# Reading a minibinder's interface with TonB

The starting design is an 80-residue helical minibinder that rests its third and fourth helices against the energy transducer TonB from Prevotella sp. All structures and rankings here come from computation, and no affinity has been measured.

Target sequence: MKTINCIIMLLGMCMTINAQGLKTYSAHISVMKVEKKVEDKVFDVVEQYPSFPGGEGAMFSYISNNLQYPEKAQKNGIQGRVFIKFIVEKDGSISNVEVNRSVDPDLDNEAMRVIKNMPKWNPAKQNGTEVRAYYYVPVAFRLK

Starting design: MKEEFKKLLEKVKENGGEEVKKIVENIEELLEKVPPDAIPRWILNALLQMISELEKNPELYELIKEDAEDIIDEAVEELQ

Co-folded model of the target and the binder:
Amino acid sequence: MKTINCIIMLLGMCMTINAQGLKTYSAHISVMKVEKKVEDKVFDVVEQYPSFPGGEGAMFSYISNNLQYPEKAQKNGIQGRVFIKFIVEKDGSISNVEVNRSVDPDLDNEAMRVIKNMPKWNPAKQNGTEVRAYYYVPVAFRLK
Amino acid sequence: MKEEFKKLLEKVKENGGEEVKKIVENIEELLEKVPPDAIPRWILNALLQMISELEKNPELYELIKEDAEDIIDEAVEELQ
């Protein structure tokens, strides 16, 4: 807590309120992120992993049925397995979808799109309590 | 696939440093506690997480890359 915001105001910028508001907003956001991080532990290993509705087979069928091979990658013969990492939240929603191992920007984006559009999952459980957990899915792009 | 994963873990442990060895030993301990019907999902998650860490040591990853892909293929097939 410094007088730096006051110093900016004293320098007489017409946008001093905007600059001060921006700094205050940034500090508020930082506090919110810290509180969320402490509250929001994400488990790497759980007693009961989250599950897609209908189980693992249904998950892979969903991916296969919804995956659209990007035209540019298909024409260029680009194949591979994109590894997607995401969080299954306590309510079963998916968040923090990211590429864990990249193959190609177009394949990566398509893999992420399919994961992001999934229905709600059954959440992970640890000691009988719903928890946030990481989940890893390989998304295969193969030309036949 | 459990035995193939154990062999992969041995390769990683033998070719990694002390920090990697401790990680592998923890994975080995946990694997012995996994119920048989949960093994394919558990191994897939553990392997993909381990691959993410192994990218920091590209030479080690190249040694096990083919074995890792074979295990992933088997796990996906069992889970479908």

From helix 3, the binder's Arg41 forms a salt bridge with target Glu56, while Trp42, Asn45 and Leu48 lie against a run of aromatic target residues: Tyr49, Tyr136 and Phe83. From helix 4, Asp73 pairs with target Arg81, and Ile72, Val76 and Leu79 meet target Phe83, Pro138 and Phe60, respectively. Each variant is compared with its parent, the best design so far.

## Asn26Lys/Ser52His/Glu55Lys

The binder's Asn26 has no steady contact with TonB, while Ser52 and Glu55 only graze target Asn100 and Arg101, respectively. What comes of putting lysines at 26 and 55 and histidine at 52?

Prediction: The variant ranks better and becomes the parent. Neither lysine makes a steady contact, and His52 just brushes target Lys85 and Tyr136. The pose shifts, however: Trp42 gains a hydrogen bond to the backbone of target Val46, and Asn45 meets target Tyr49. This reseating may explain the gain, but no single change can take the credit.

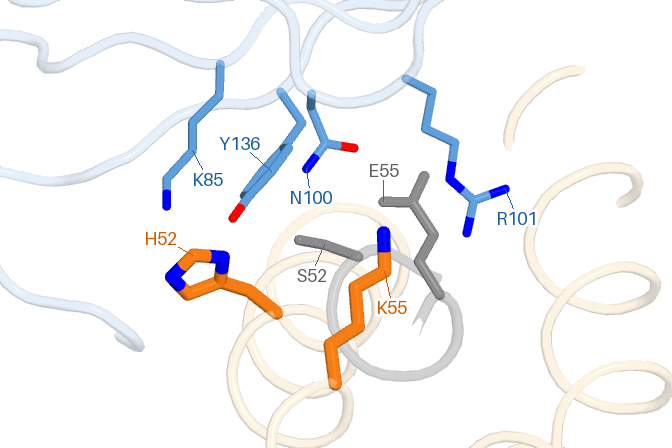
Ser52His/Glu55Lys near target Lys85, Asn100, Arg101 and Tyr136, with old side chains gray, new ones orange and target residues blue. In every panel, a dashed line is a polar contact in that particular model; the description keeps to bonds found in a majority of the models.

## Ile23Leu

Ile23, in the binder's helix 2, has no lasting contact with the target. How does its isomer leucine fare?

Prediction: It ranks far worse. Leu23 makes no steady contact either, yet the binder adopts a different pose. The contacts do not explain this; perhaps moving the side chain's branch point disturbs packing between helices.

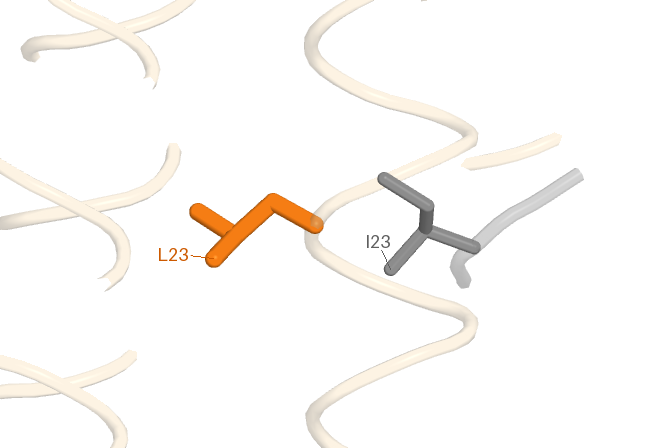
Ile23Leu with the two designs superimposed and no target residue near enough to draw.

## Arg41Val/Trp42Val/Gln49Arg

In helix 3, Arg41 pairs with target Glu56 and hydrogen-bonds to Tyr135 and the Tyr136 backbone. Trp42 lies against target Val45 and Tyr49, and Gln49 touches target Asp44 and hydrogen-bonds to Tyr136. What follows from two valines and an arginine here?

Prediction: The result is a far poorer predicted binder, with no reliable pose. Valine has neither arginine's charge nor tryptophan's broad ring, a plausible cause, though the three changes cannot be separated.

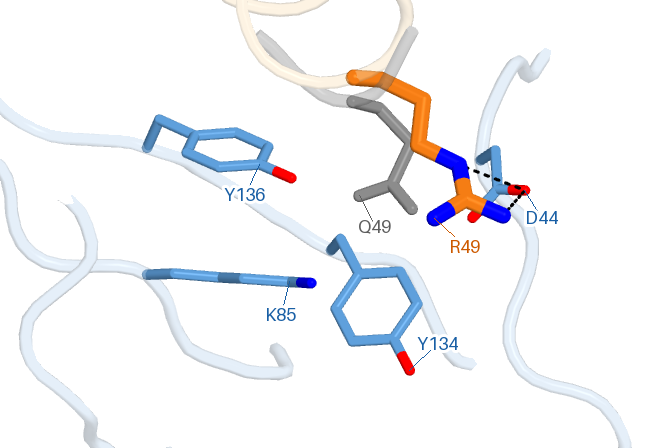
Gln49Arg with target Asp44, Lys85, Tyr134 and Tyr136.

## Trp42Tyr

Besides resting on target Val45 and Tyr49, the binder's Trp42 hydrogen-bonds to the backbone of target Val46. What happens with tyrosine, another aromatic hydrogen-bond donor?

Prediction: The variant ranks far lower, and its placement on TonB is uncertain. Tyrosine is smaller and holds its donor in a different place, so it probably cannot fit this loop as tryptophan does.

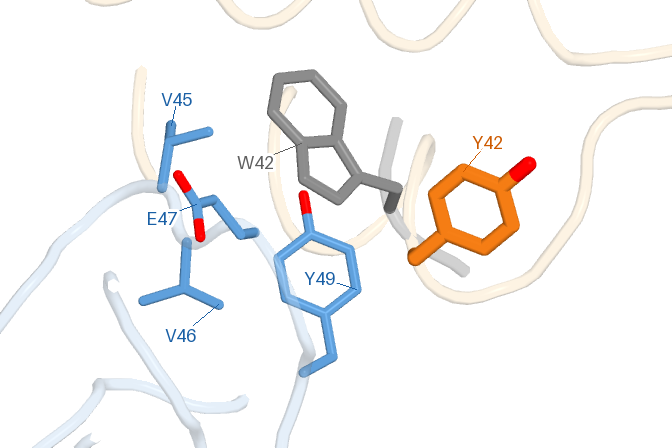
Trp42Tyr beside target Val45, Val46, Glu47 and Tyr49.

## Asn45Gln

Asn45, in the binder's helix 3, touches target Tyr49 and Tyr136 and hydrogen-bonds to the latter's backbone. What does glutamine's extra methylene do?

Prediction: The change is predicted to be very harmful. In a different pose, Gln45 keeps only the packing against target Tyr136. The amide is the same, so the likely problem is reach: a backbone partner has little freedom to adjust to a longer side chain.

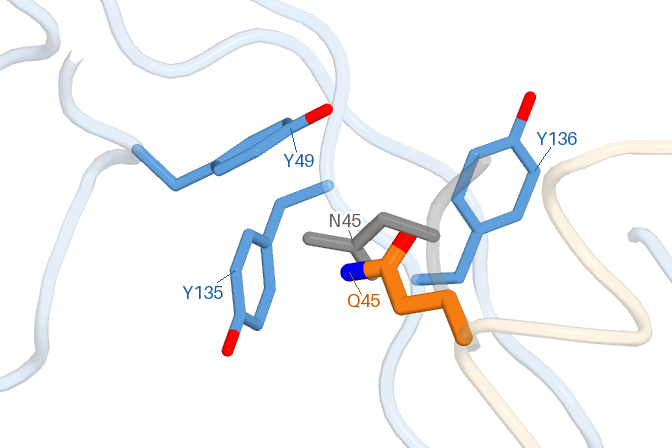
Asn45Gln with target Tyr49, Tyr135 and Tyr136.

## Asp73Pro

The binder's Asp73 forms a salt bridge from helix 4 to target Arg81. How does proline do in its place?

Prediction: It ranks much worse, and no dependable pose emerges. Proline removes the charge and also lacks the backbone NH that a helix uses for hydrogen bonding. Either loss could be responsible.

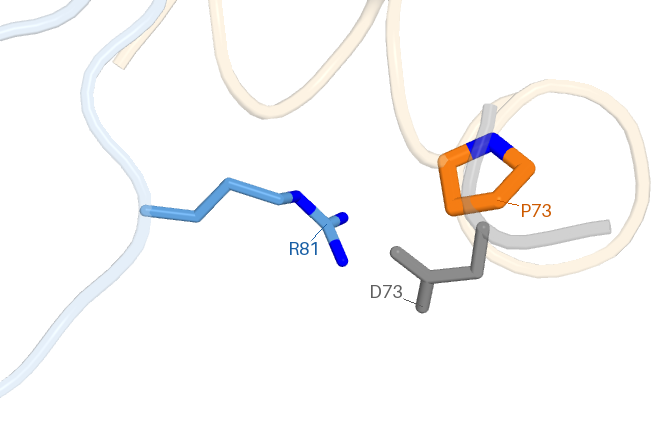
Asp73Pro near target Arg81, with the two designs superimposed.

## Leu30Tyr/Ala46Met/Glu69Trp

Leu30 in helix 2 rests on target Val45 and Val46, Ala46 in helix 3 skims target Tyr49, and Glu69 in helix 4 pairs with target Arg101. What if all three grow, to tyrosine, methionine and tryptophan?

Prediction: Together they rank far lower. Trp69 lies against target Phe83 and Arg101 but cannot form the salt bridge, while Tyr30 and Met46 merely graze target Met15 and Val45, respectively. The pose shifts, and Trp42 loses its hold on target Val45 and the Val46 backbone. The added bulk may displace that loop, though no one change is isolated.

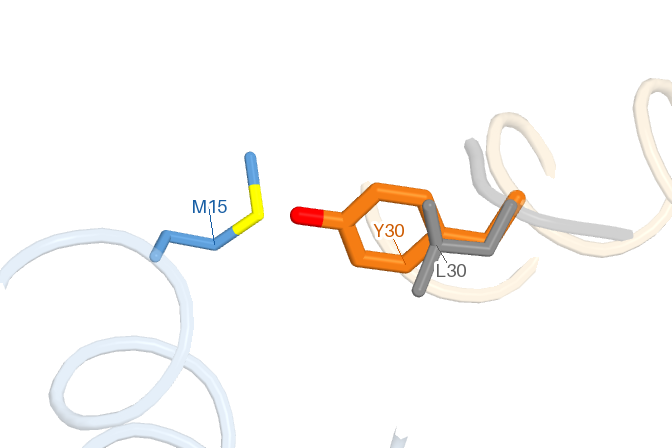
Leu30Tyr near target Met15, with the two designs superimposed.

## Tyr61Phe

Tyr61, in the binder's helix 4, makes only glancing contact with target Arg101. What is the effect of removing its hydroxyl?

Prediction: The variant is a much poorer predicted binder. Phe61 has no steady target contact, but losing so faint a touch hardly explains so large a drop.

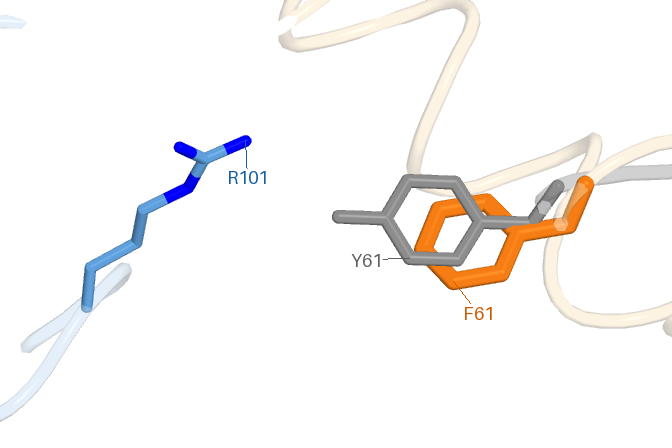
Tyr61Phe beside target Arg101.

## Tyr61Arg

The parent still has Tyr61 at the fringe of target Arg101. What about arginine, which is polar and has no ring?

Prediction: This ranks far worse too, with no trustworthy pose. Repulsion from target Arg101 could contribute, but would not account for phenylalanine. Both results suggest that the ring and hydroxyl matter together, possibly within the binder's own fold.

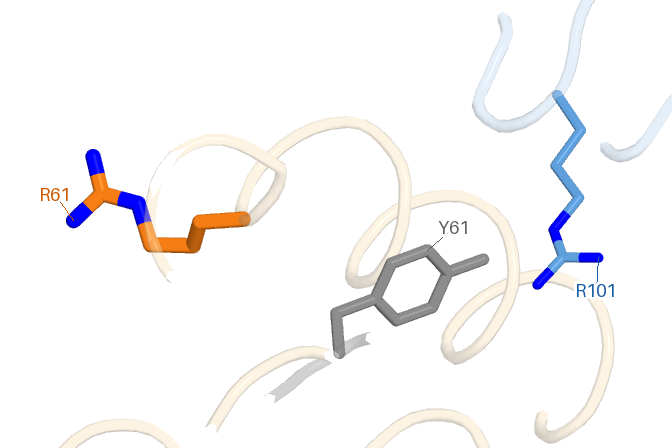
Tyr61Arg near target Arg101, with the two designs superimposed.

## Ile39Lys

Ile39, early in the binder's helix 3, has no steady partner on TonB. How does a charged lysine compare with this hydrophobic residue?

Prediction: The change is predicted to be helpful, and the new parent carries it. Lys39 also has no steady partner, and Asn45 actually loses its packing against target Tyr136. The contacts leave the gain unexplained, although lysine generally suits helices and solvent exposure better than isoleucine.

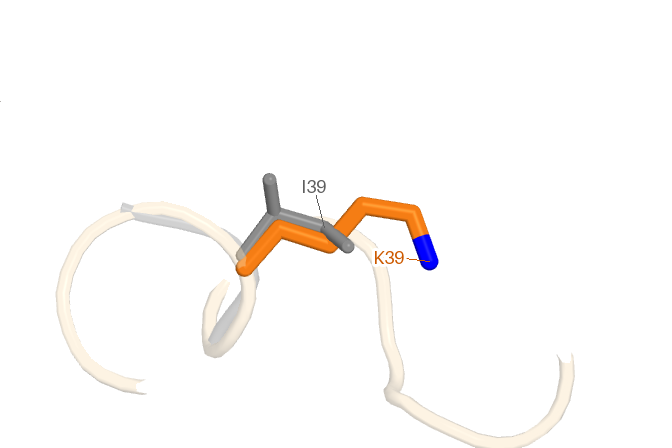
Ile39Lys, with no target residue close enough to show.

## Trp42Tyr again

In this parent, Trp42 still sits against target Val45 and Tyr49 and bonds to the Val46 backbone. How does tyrosine fare alongside the binder's Lys39?

Prediction: It ranks worse, though less severely than before. Tyr42 keeps both packing partners but loses the hydrogen bond. Asn45 also loses its bond to the target's Tyr136 backbone, while regaining packing on that residue. Tyrosine apparently supplies a ring without the geometry that supports these bonds.

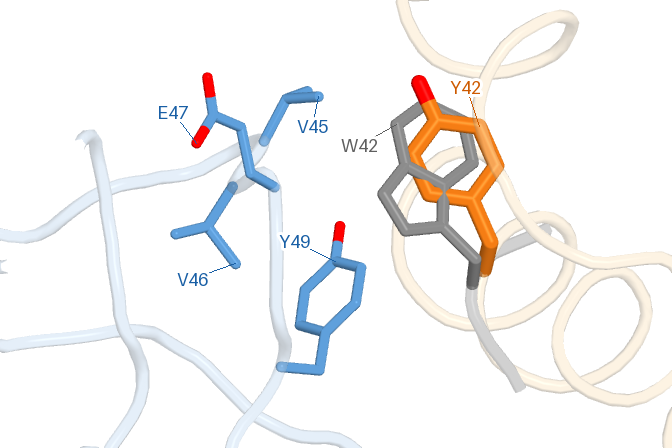
Trp42Tyr among target Val45, Val46, Glu47 and Tyr49.

## Leu48Ala

The binder's Leu48 reaches from helix 3 to the rings of target Phe83 and Tyr136. What happens when it is trimmed to alanine?

Prediction: The variant ranks lower. Ala48 still touches both rings and adds a backbone hydrogen bond to target Asn100, while the binder's Leu44 meets target Phe83 and Pro138. But Trp42 loses target Val45 and the Val46 backbone bond, and Asn45 trades packing on target Tyr49 for Tyr136. The helix may tilt to fill the gap, so the new contacts come at a price.

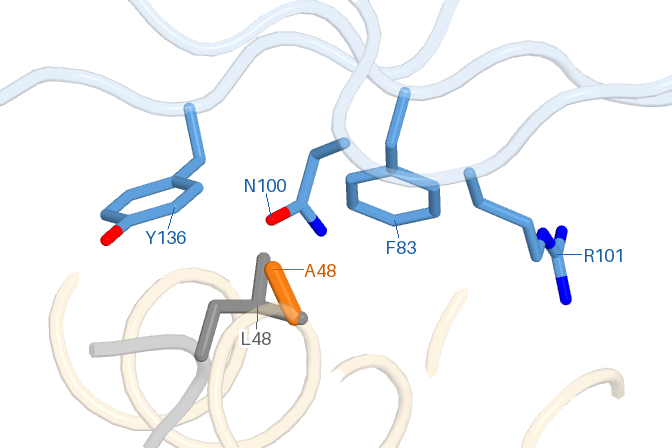
Leu48Ala with target Phe83, Asn100, Arg101 and Tyr136.

## Leu48Arg/Tyr61Leu/Leu79His

In the parent, Leu48 covers target Phe83 and Tyr136, Tyr61 brushes target Arg101, and Leu79 rests on target Glu56 and Phe60. What do arginine, leucine and histidine make of these three sites?

Prediction: The combination is predicted to be very harmful, leaving no convincing pose. Two hydrophobic contact residues turn polar, and Tyr61, already sensitive to replacement, is gone. Any of these might be enough.

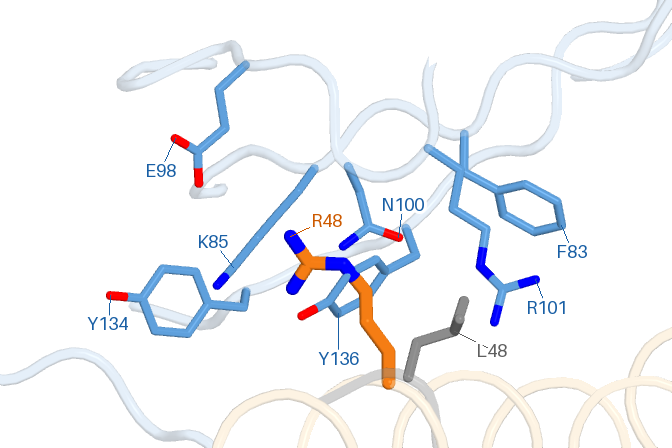
Leu48Arg near target Phe83, Lys85, Arg101 and Tyr136, with the two designs superimposed.

## Leu60Ala

Leu60, in the binder's helix 4, makes no sustained contact with TonB. What does shortening it to alanine do?

Prediction: This yields a better predicted binder, which becomes the parent. Ala60 has no steady contact itself, but Lys26 now meets target Val45, Leu30 meets target Glu47, and Asn45 meets target Tyr135. The binder's Glu53 also no longer sits near the like charge of target Asp44. The smaller side chain may let the helices settle differently.

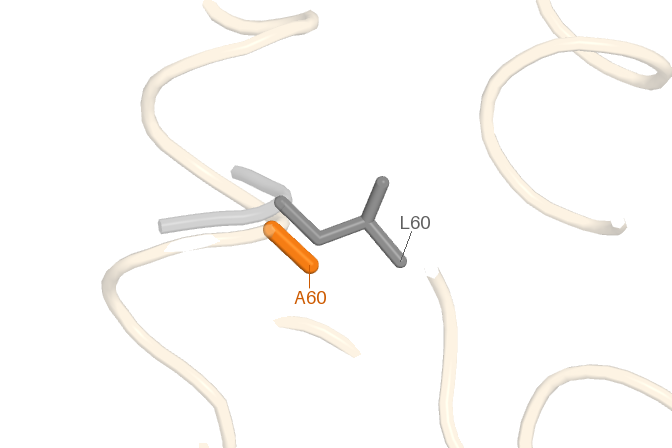
Leu60Ala, with no target residue within drawing range.

## Leu79Gln

At the end of helix 4, the binder's Leu79 lies against target Glu56 and Phe60. How does glutamine, similar in size but polar, compare?

Prediction: It ranks far lower, and the complex has no well-defined pose. An amide is probably a poor substitute for leucine's hydrocarbon surface against the target's Phe60 ring.

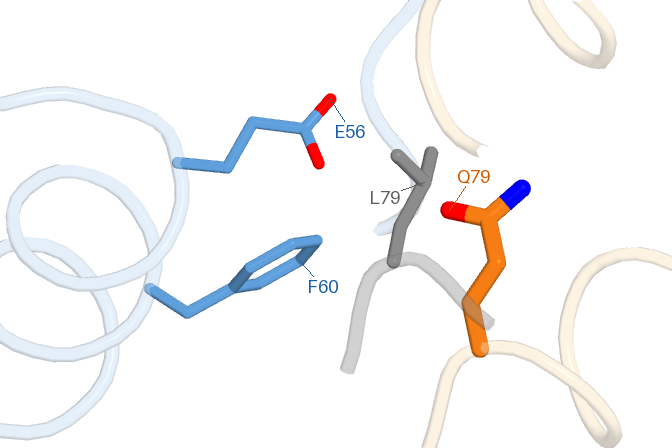
Leu79Gln beside target Glu56 and Phe60.

## Leu30Glu

The binder's Leu30 now nestles against target Val46 and Glu47. What follows if it becomes glutamate?

Prediction: The variant ranks much worse. Glu30 makes no steady contact, Lys26 and Ile27 leave target Val45, and Trp42 loses its bond to the target's Val46 backbone. New packing of Arg41 on target Tyr49 and Asn45 on target Tyr136 does not compensate. A carboxylate likely suits neither the target's valines nor its acidic Glu47.

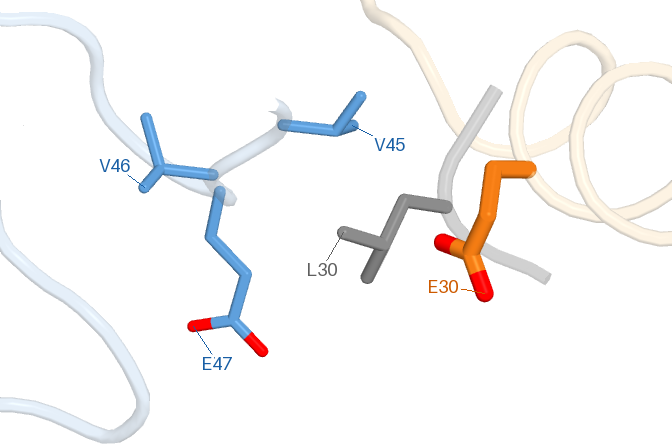
Leu30Glu with target Val45, Val46 and Glu47.

## Ala46Lys

Ala46, in the binder's helix 3, lightly touches target Tyr49. How does lysine fare here, with target Asp44 in the neighborhood?

Prediction: It gives a far poorer predicted binder that cannot be placed with confidence. Space may matter more than charge here. That would fit the earlier variant containing Met46, although other changes accompanied that one.

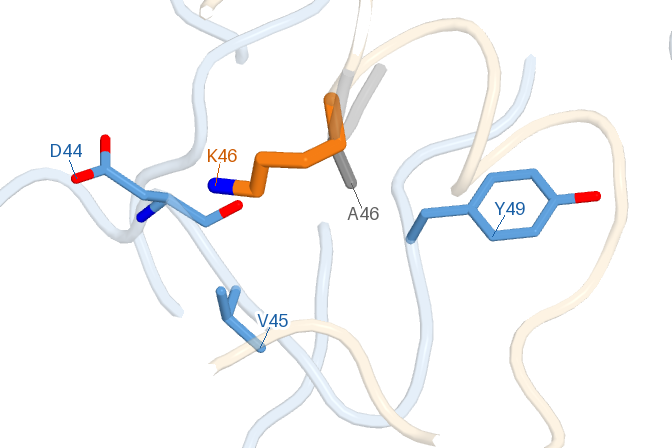
Ala46Lys near target Asp44, Val45 and Tyr49.

## Arg41Asp

The binder's Arg41 lies along target Glu56 and Tyr135, forming a salt bridge with the first and hydrogen bonds to the second and to the Tyr136 backbone. What does aspartate do here?

Prediction: The change is predicted to be very harmful, and no reliable pose remains. Like the earlier valine, aspartate is short and cannot donate these bonds. It probably repels target Glu56 as well.

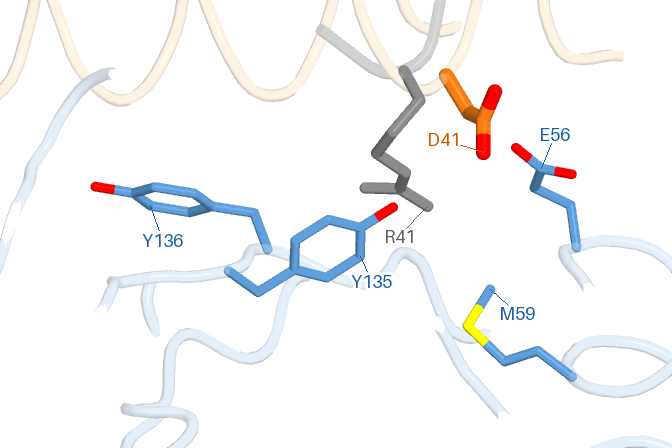
Arg41Asp with target Glu56, Met59, Tyr135 and Tyr136.

## The resulting design

The best design overall carries Asn26Lys/Ile39Lys/Ser52His/Glu55Lys/Leu60Ala. It ranks far better than the start, and its interface is predicted with confidence. Of the five new residues, only Lys26 makes a firm target contact, which suggests that the gains are largely indirect.

Final sequence: MKEEFKKLLEKVKENGGEEVKKIVEKIEELLEKVPPDAKPRWILNALLQMIHELKKNPEAYELIKEDAEDIIDEAVEELQ

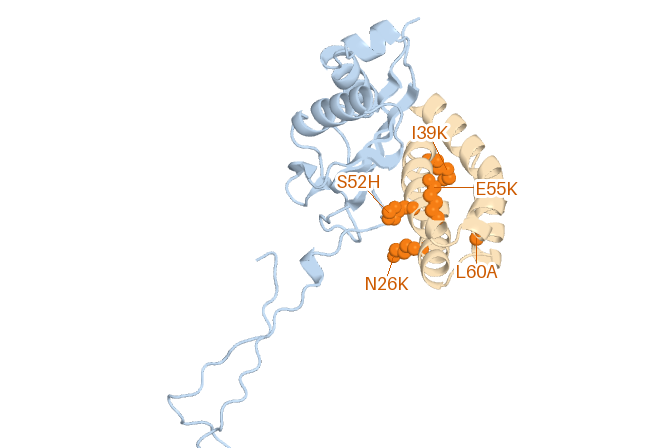
The final complex, with TonB pale blue, the binder pale orange and side chains that differ from the start as orange spheres.

## What does TonB want from a binder?

The predictions favor a helix 3 that combines packing with hydrogen bonds to the target's backbone. That means arginine at 41 for target Glu56, Tyr135 and Tyr136; tryptophan at 42 for the target loop from Val45 to Tyr49; and the short amide of asparagine at 45 for the Tyr136 backbone. A small residue appears to suit binder position 46.

They also favor leucines at binder positions 30, 48 and 79, facing target Val46, the Phe83 and Tyr136 rings, and Phe60, respectively. The binder's hydrophobic Ile72 and Val76 cover target Phe83, Glu69 and Asp73 pair with target Arg101 and Arg81, and Gln49 bonds to target Tyr136, though these roles are less cleanly tested.

The predictions disfavor polar replacements for those leucines, a short or acidic side chain at 41, bulk at 46 and proline within helix 4. They also warn against assuming that a conservative change is harmless: Ile23Leu, Trp42Tyr, Asn45Gln and Tyr61Phe all rank lower, even where the original residue hardly meets the target.